The target is a DUF402 domain-containing protein from Microbacterium: MTSRPAPGTRLVFRWRKWDGSPHWEQDCVYLGSDSWGDWFGQQIGWRSVRPGREFVCREPNVTLVPASGDWAFTHNAAPHPVAVYIDLAWDAGWDDDGNPVGIDMDLDVVRRTDERGTWIDDRDEWDEH

The starting design is a 63-residue minibinder: MPEEIEEQISEYLDELRYLEKGDNEDNYEERIEILEAIAEALDEVLPPTKEIIERRLEALKEF

The binder's two helices lie across target strands and loops that present nonpolar side chains, including Trp36, Trp39, Trp71 and Leu88, and charged ones such as Asp34 and Arg111. Every structure and binding effect described here is computed, not measured.

Round 1: What does L13Y do to binder Leu13, which rests against target Trp71 and Leu88?

Result: Predicted binding is about the same, and the starting design remains the running best. Tyrosine keeps target Leu88 and trades Trp71 for Val109, perhaps an even exchange.

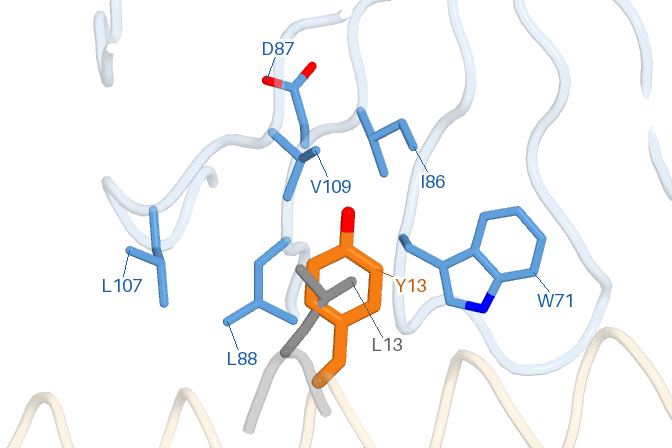
L13Y near target Trp71, Leu88 and Val109, with the old side chain gray, the new one orange and target residues blue. The close-ups each come from a single predicted structure, whose polar contacts are dashed; the discussion ignores those that don't recur across predictions.

Round 2: Binder Leu60 meets target Gly41, Gln42 and Pro60 and has a backbone hydrogen bond to Gln43, which binder Lys61 only grazes. How do L60R and K61R fare together?

Result: The pair is expected to hurt and is dropped. The variant cannot be placed reliably. Burying a charge at position 60 may be costly, but neither replacement is tested alone.

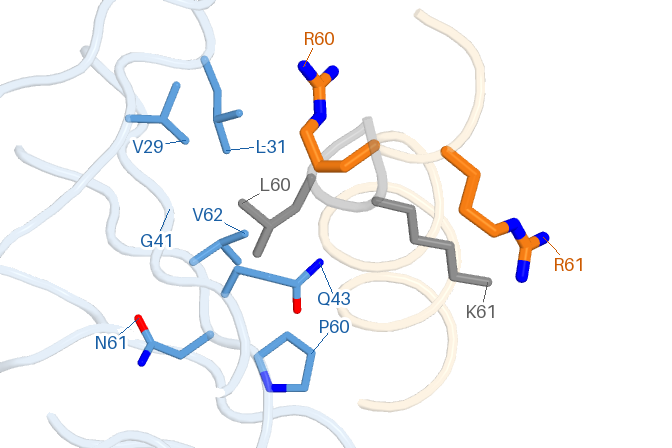
L60R and K61R, laid onto the earlier pose near target Gly41, Gln43 and Pro60.

Round 3: The binder's terminal Phe63 touches target Gly8, Val29, Leu31 and Trp46. What follows from F63Q?

Result: It is predicted to diminish binding, so Phe63 stays. No dependable bound arrangement emerges; a polar amide probably covers this largely nonpolar patch less well than a ring.

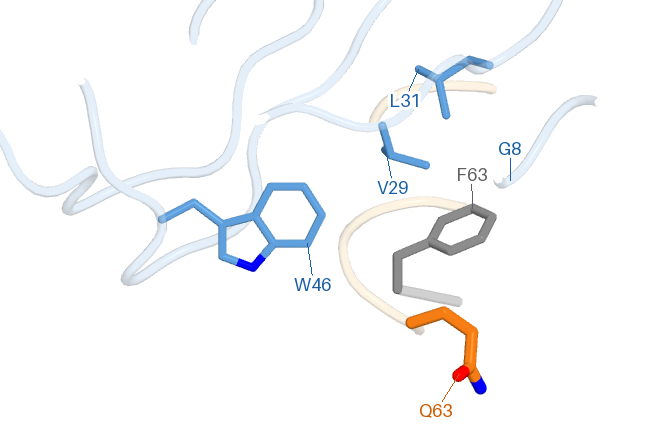
F63Q, laid onto the earlier pose near target Gly8, Val29, Leu31 and Trp46.

Round 4: What if that ring undergoes F63Y, alongside T49Q where binder Thr49 leans on target Trp36?

Result: The prediction hardly moves, and neither is kept. Glutamine still touches target Trp36, while tyrosine retains Gly8, Val29 and Leu31 but not Trp46. Both may preserve enough of the original packing.

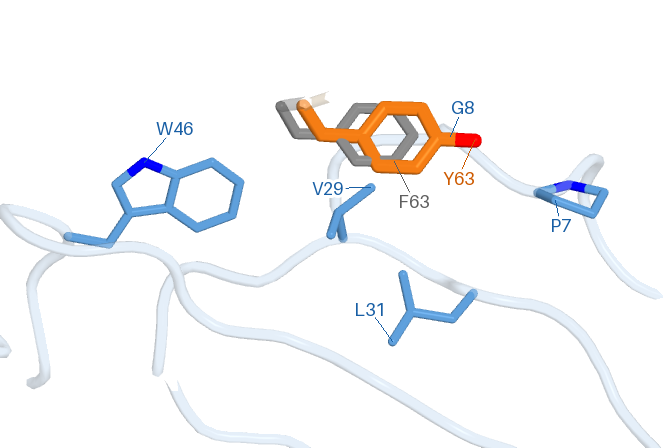
F63Y beside target Gly8, Val29, Leu31 and Trp46.

Round 5: In the first helix, binder Ile9 sits against target Trp71. Does I9L matter?

Result: Expected binding is essentially unchanged, and Ile9 stays. Leucine reaches the same tryptophan, suggesting that either nonpolar shape serves.

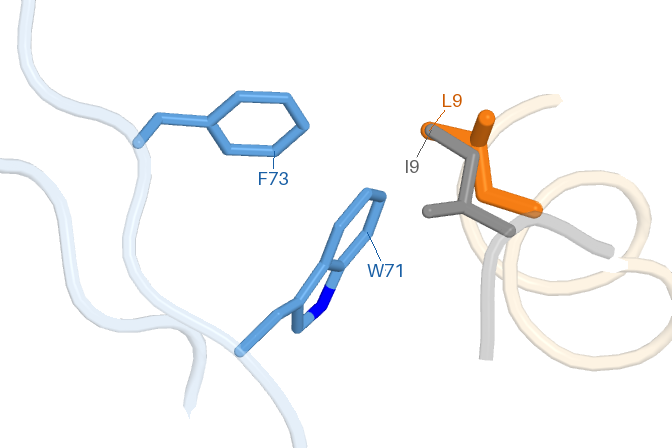
I9L beside target Trp71 and Phe73.

Round 6: In the second helix, binder Ala39 scarcely reaches target Arg111. What does A39D do?

Result: The variant is a better predicted binder and becomes the running best. Aspartate forms a salt bridge and a backbone hydrogen bond with target Arg111, and hydrogen-bonds to Thr118. The gain likely comes from giving these polar groups a partner that alanine's methyl cannot supply.

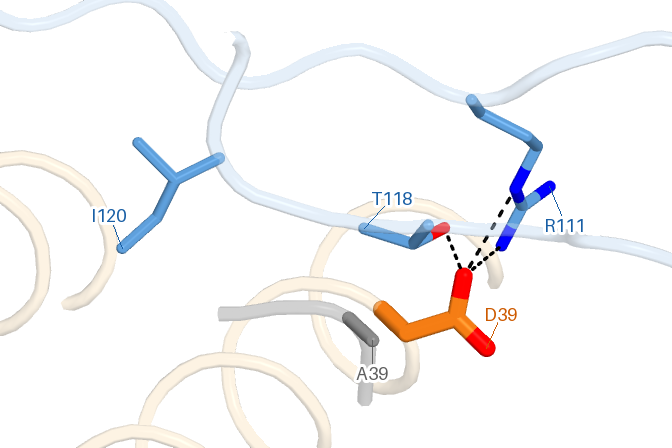
A39D beside target Arg111, Thr118 and Ile120.

Round 7: How does T49S fare where binder Thr49 contacts target Trp36?

Result: It is expected to hurt greatly and is set aside. The binder's placement becomes uncertain. Serine lacks threonine's methyl group, which may be needed against the tryptophan ring.

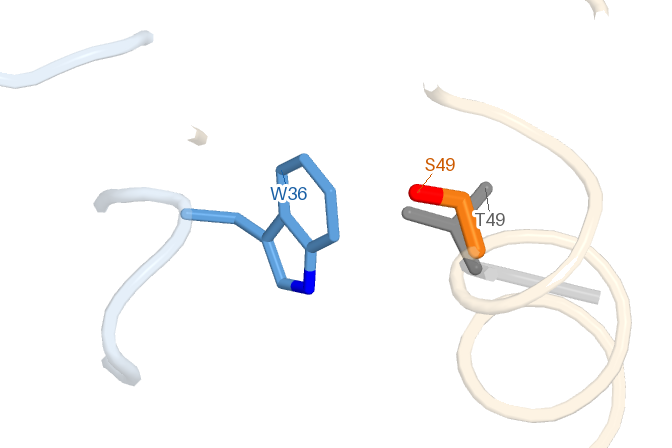
T49S beside target Trp36.

Round 8: Binder Arg31 has no consistent target contact in the running best. What comes of R31I?

Result: Predicted binding stays level, so Arg31 remains. Isoleucine only brushes target Ile120, probably too lightly to count.

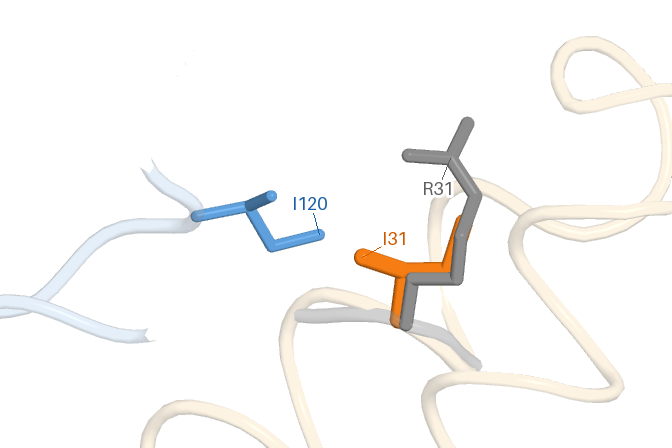
R31I near target Ile120.

Round 9: Binder Arg56 forms a salt bridge with target Asp34, hydrogen-bonds to the Leu31 backbone and lies against Leu31, Trp39 and Val62. What is the effect of R56L?

Result: The replacement is predicted to boost binding and joins A39D in the running best. Leucine gives up the polar links but keeps target Leu31 and Trp39, and binder Thr49 now reaches Trp39 too. A compact hydrocarbon may suit this patch better than a charge that must shed water.

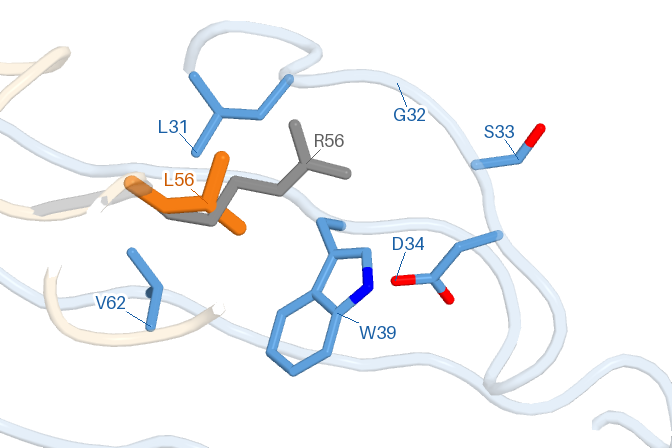
R56L beside target Leu31, Asp34, Trp39 and Val62.

Round 10: What happens with I53Q, where binder Ile53 nestles among target Trp39, Val62, Phe73 and His75?

Result: This is a poorer predicted binder, and Ile53 stays. Glutamine adds a hydrogen bond to target His75 but loses Phe73. That bond apparently does not repay putting an amide in mostly nonpolar surroundings.

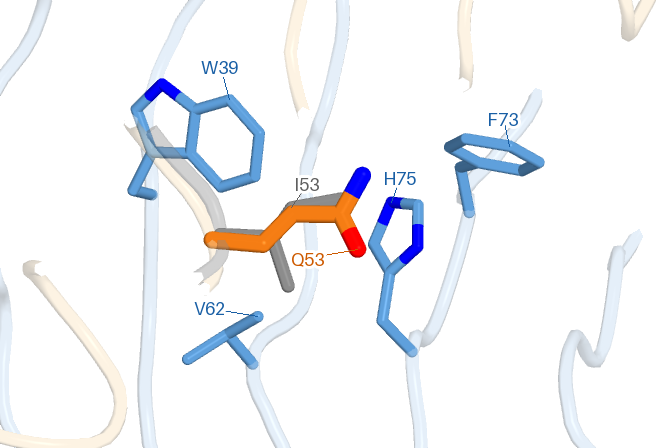
I53Q among target Trp39, Val62, Phe73 and His75.

Round 11: Binder Leu42 touches target Phe73 and Arg111, while binder Val45 touches target Trp36. What do L42I and V45I do together?

Result: They are expected to help, and both enter the running best. Binder Ile42 meets target Val84, Ile86 and Arg111, while binder Ile45 spans target Trp36 and Phe73. The pair seems to cover the nonpolar surface more fully, though neither can be credited alone.

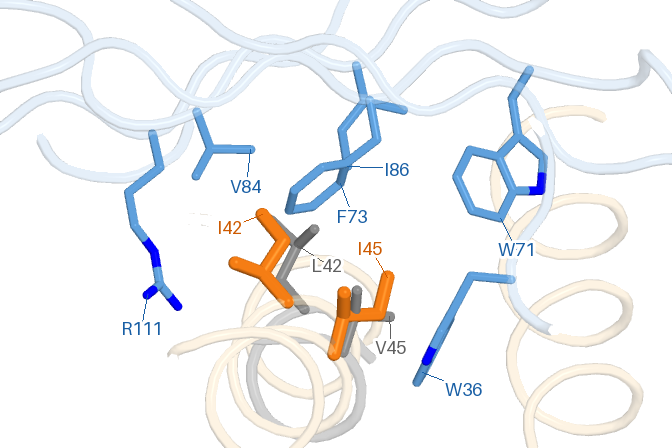
L42I and V45I near target Trp36, Phe73, Val84, Ile86 and Arg111.

Round 12: With binder Thr49 now against both target Trp36 and Trp39, how does T49S fare?

Result: It is predicted to diminish binding, and Thr49 stays. Serine keeps target Trp36 but loses Trp39, again suggesting that the methyl group supplies useful packing.

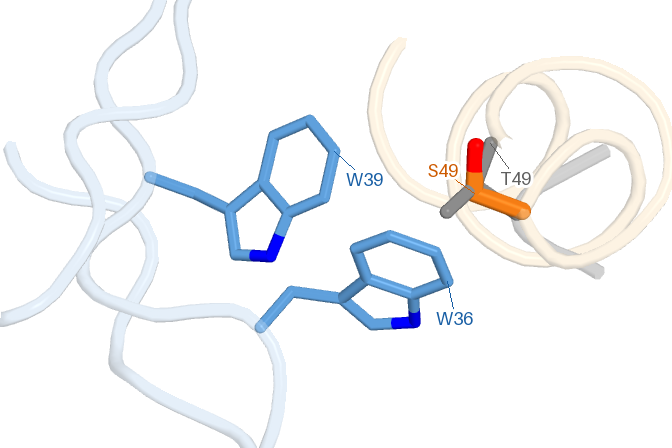
T49S beside target Trp36 and Trp39.

Round 13: Binder Ile53 contacts target Trp39, Val62 and His75, and binder Leu56 contacts target Leu31 and Trp39. What about I53Q with L56K?

Result: The combination is expected to hurt and is dropped. Glutamine hydrogen-bonds to target His75 and lysine to the Leu31 backbone, but both lose Trp39, a likely cost. Since I53Q is unfavorable alone, lysine's share is unclear.

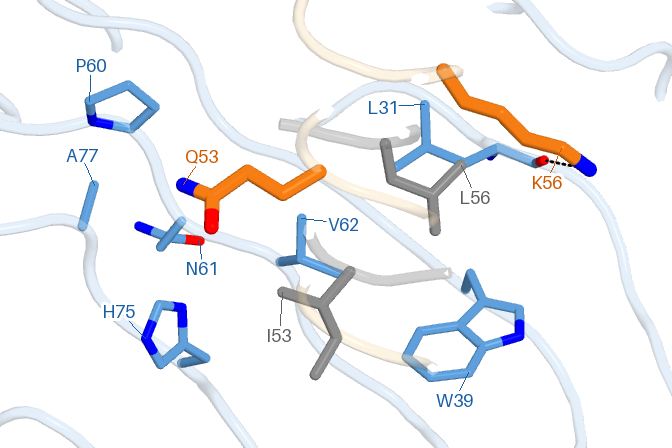
I53Q and L56K near target Leu31, Trp39, Val62 and His75.

Round 14: Binder Pro2 lies on target Trp36 at the start of the first helix. What does P2A do?

Result: A poorer predicted binder emerges, so Pro2 stays. Alanine still touches target Trp36, leaving the difference unexplained by the contacts.

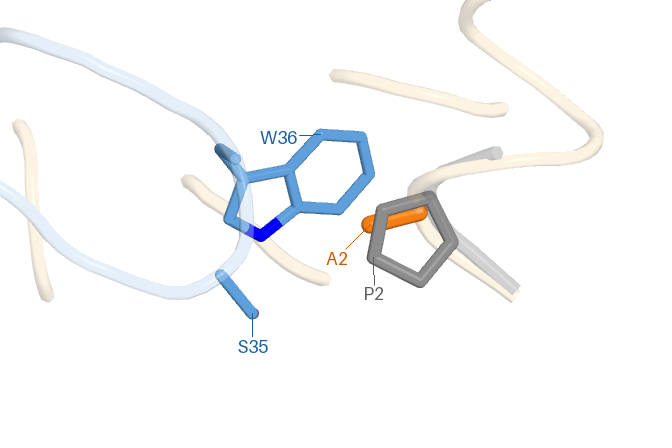
P2A beside target Ser35 and Trp36.

Round 15: Binder Phe63 now rests on target Gly8, Val29 and Trp46. How does F63W turn out?

Result: It is predicted to diminish binding and is not kept. Tryptophan touches target Gly8, Val29 and Leu31 but not Trp46. The tolerated tyrosine has those same contacts, so the ring's greater bulk may be responsible.

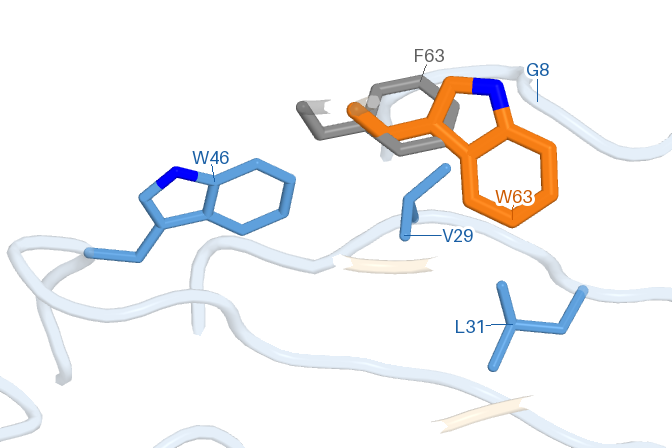
F63W beside target Gly8, Val29, Leu31 and Trp46.

Round 16: Binder Leu13 now contacts target Trp71, Ile86, Leu88 and Leu107. What does L13Y do in this setting?

Result: The variant is a far poorer predicted binder, and Leu13 stays. Tyrosine retains only target Leu88, and contacts shift along the first helix, where binder Glu6 loses its backbone hydrogen bond with target Trp71. Leucine seems more snugly enclosed than in round 1, leaving less room for a ring.

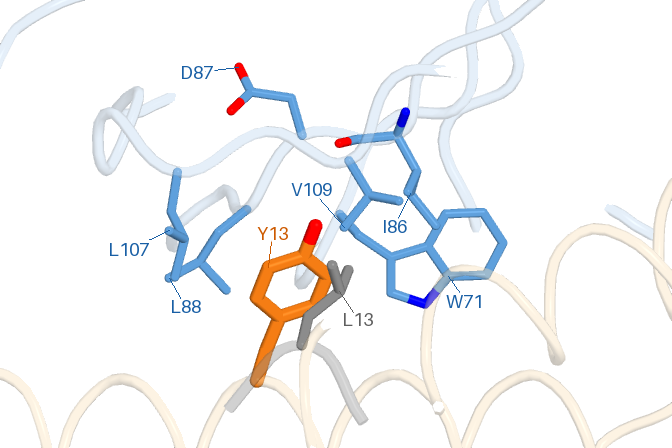
L13Y near target Trp71, Ile86, Leu88 and Leu107.

The overall best carries A39D, L42I, V45I and R56L and is a far better predicted binder than the start: MPEEIEEQISEYLDELRYLEKGDNEDNYEERIEILEAIDEAIDEILPPTKEIIERLLEALKEF

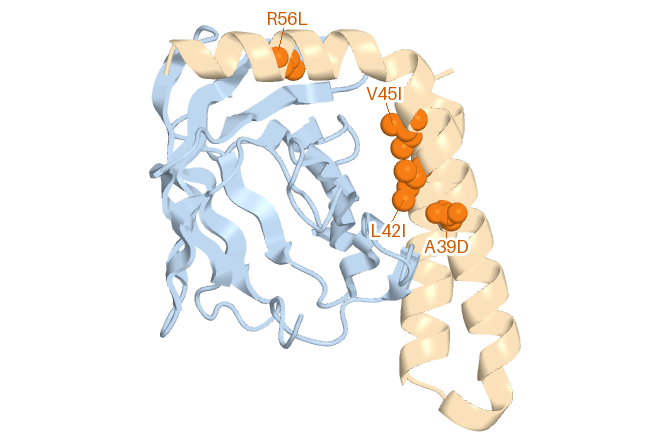
The final complex, with the target pale blue, the binder pale orange and side chains that differ from the start as orange spheres.

What does this target want from a binder? The predictions favor a broad nonpolar face. Binder Ile42 and Ile45 together cover target Trp36, Phe73, Val84 and Ile86, while binder Thr49, Ile53 and Leu56 gather around target Trp39. On the first helix, they favor proline at position 2, isoleucine or leucine at 9, and leucine at 13. Near the binder's other end, leucine suits position 60 and a single aromatic ring suits 63. Charge is favored where it has a ready partner, as binder Asp39 does in target Arg111 and Thr118.

The predictions argue against trimming binder position 49 to serine or 2 to alanine, putting glutamine at 53 or 63, and placing arginines at both 60 and 61. They also disfavor tryptophan at 63 and, in the final interface, tyrosine at 13. Around target Trp39, they favor keeping nonpolar packing over adding hydrogen bonds.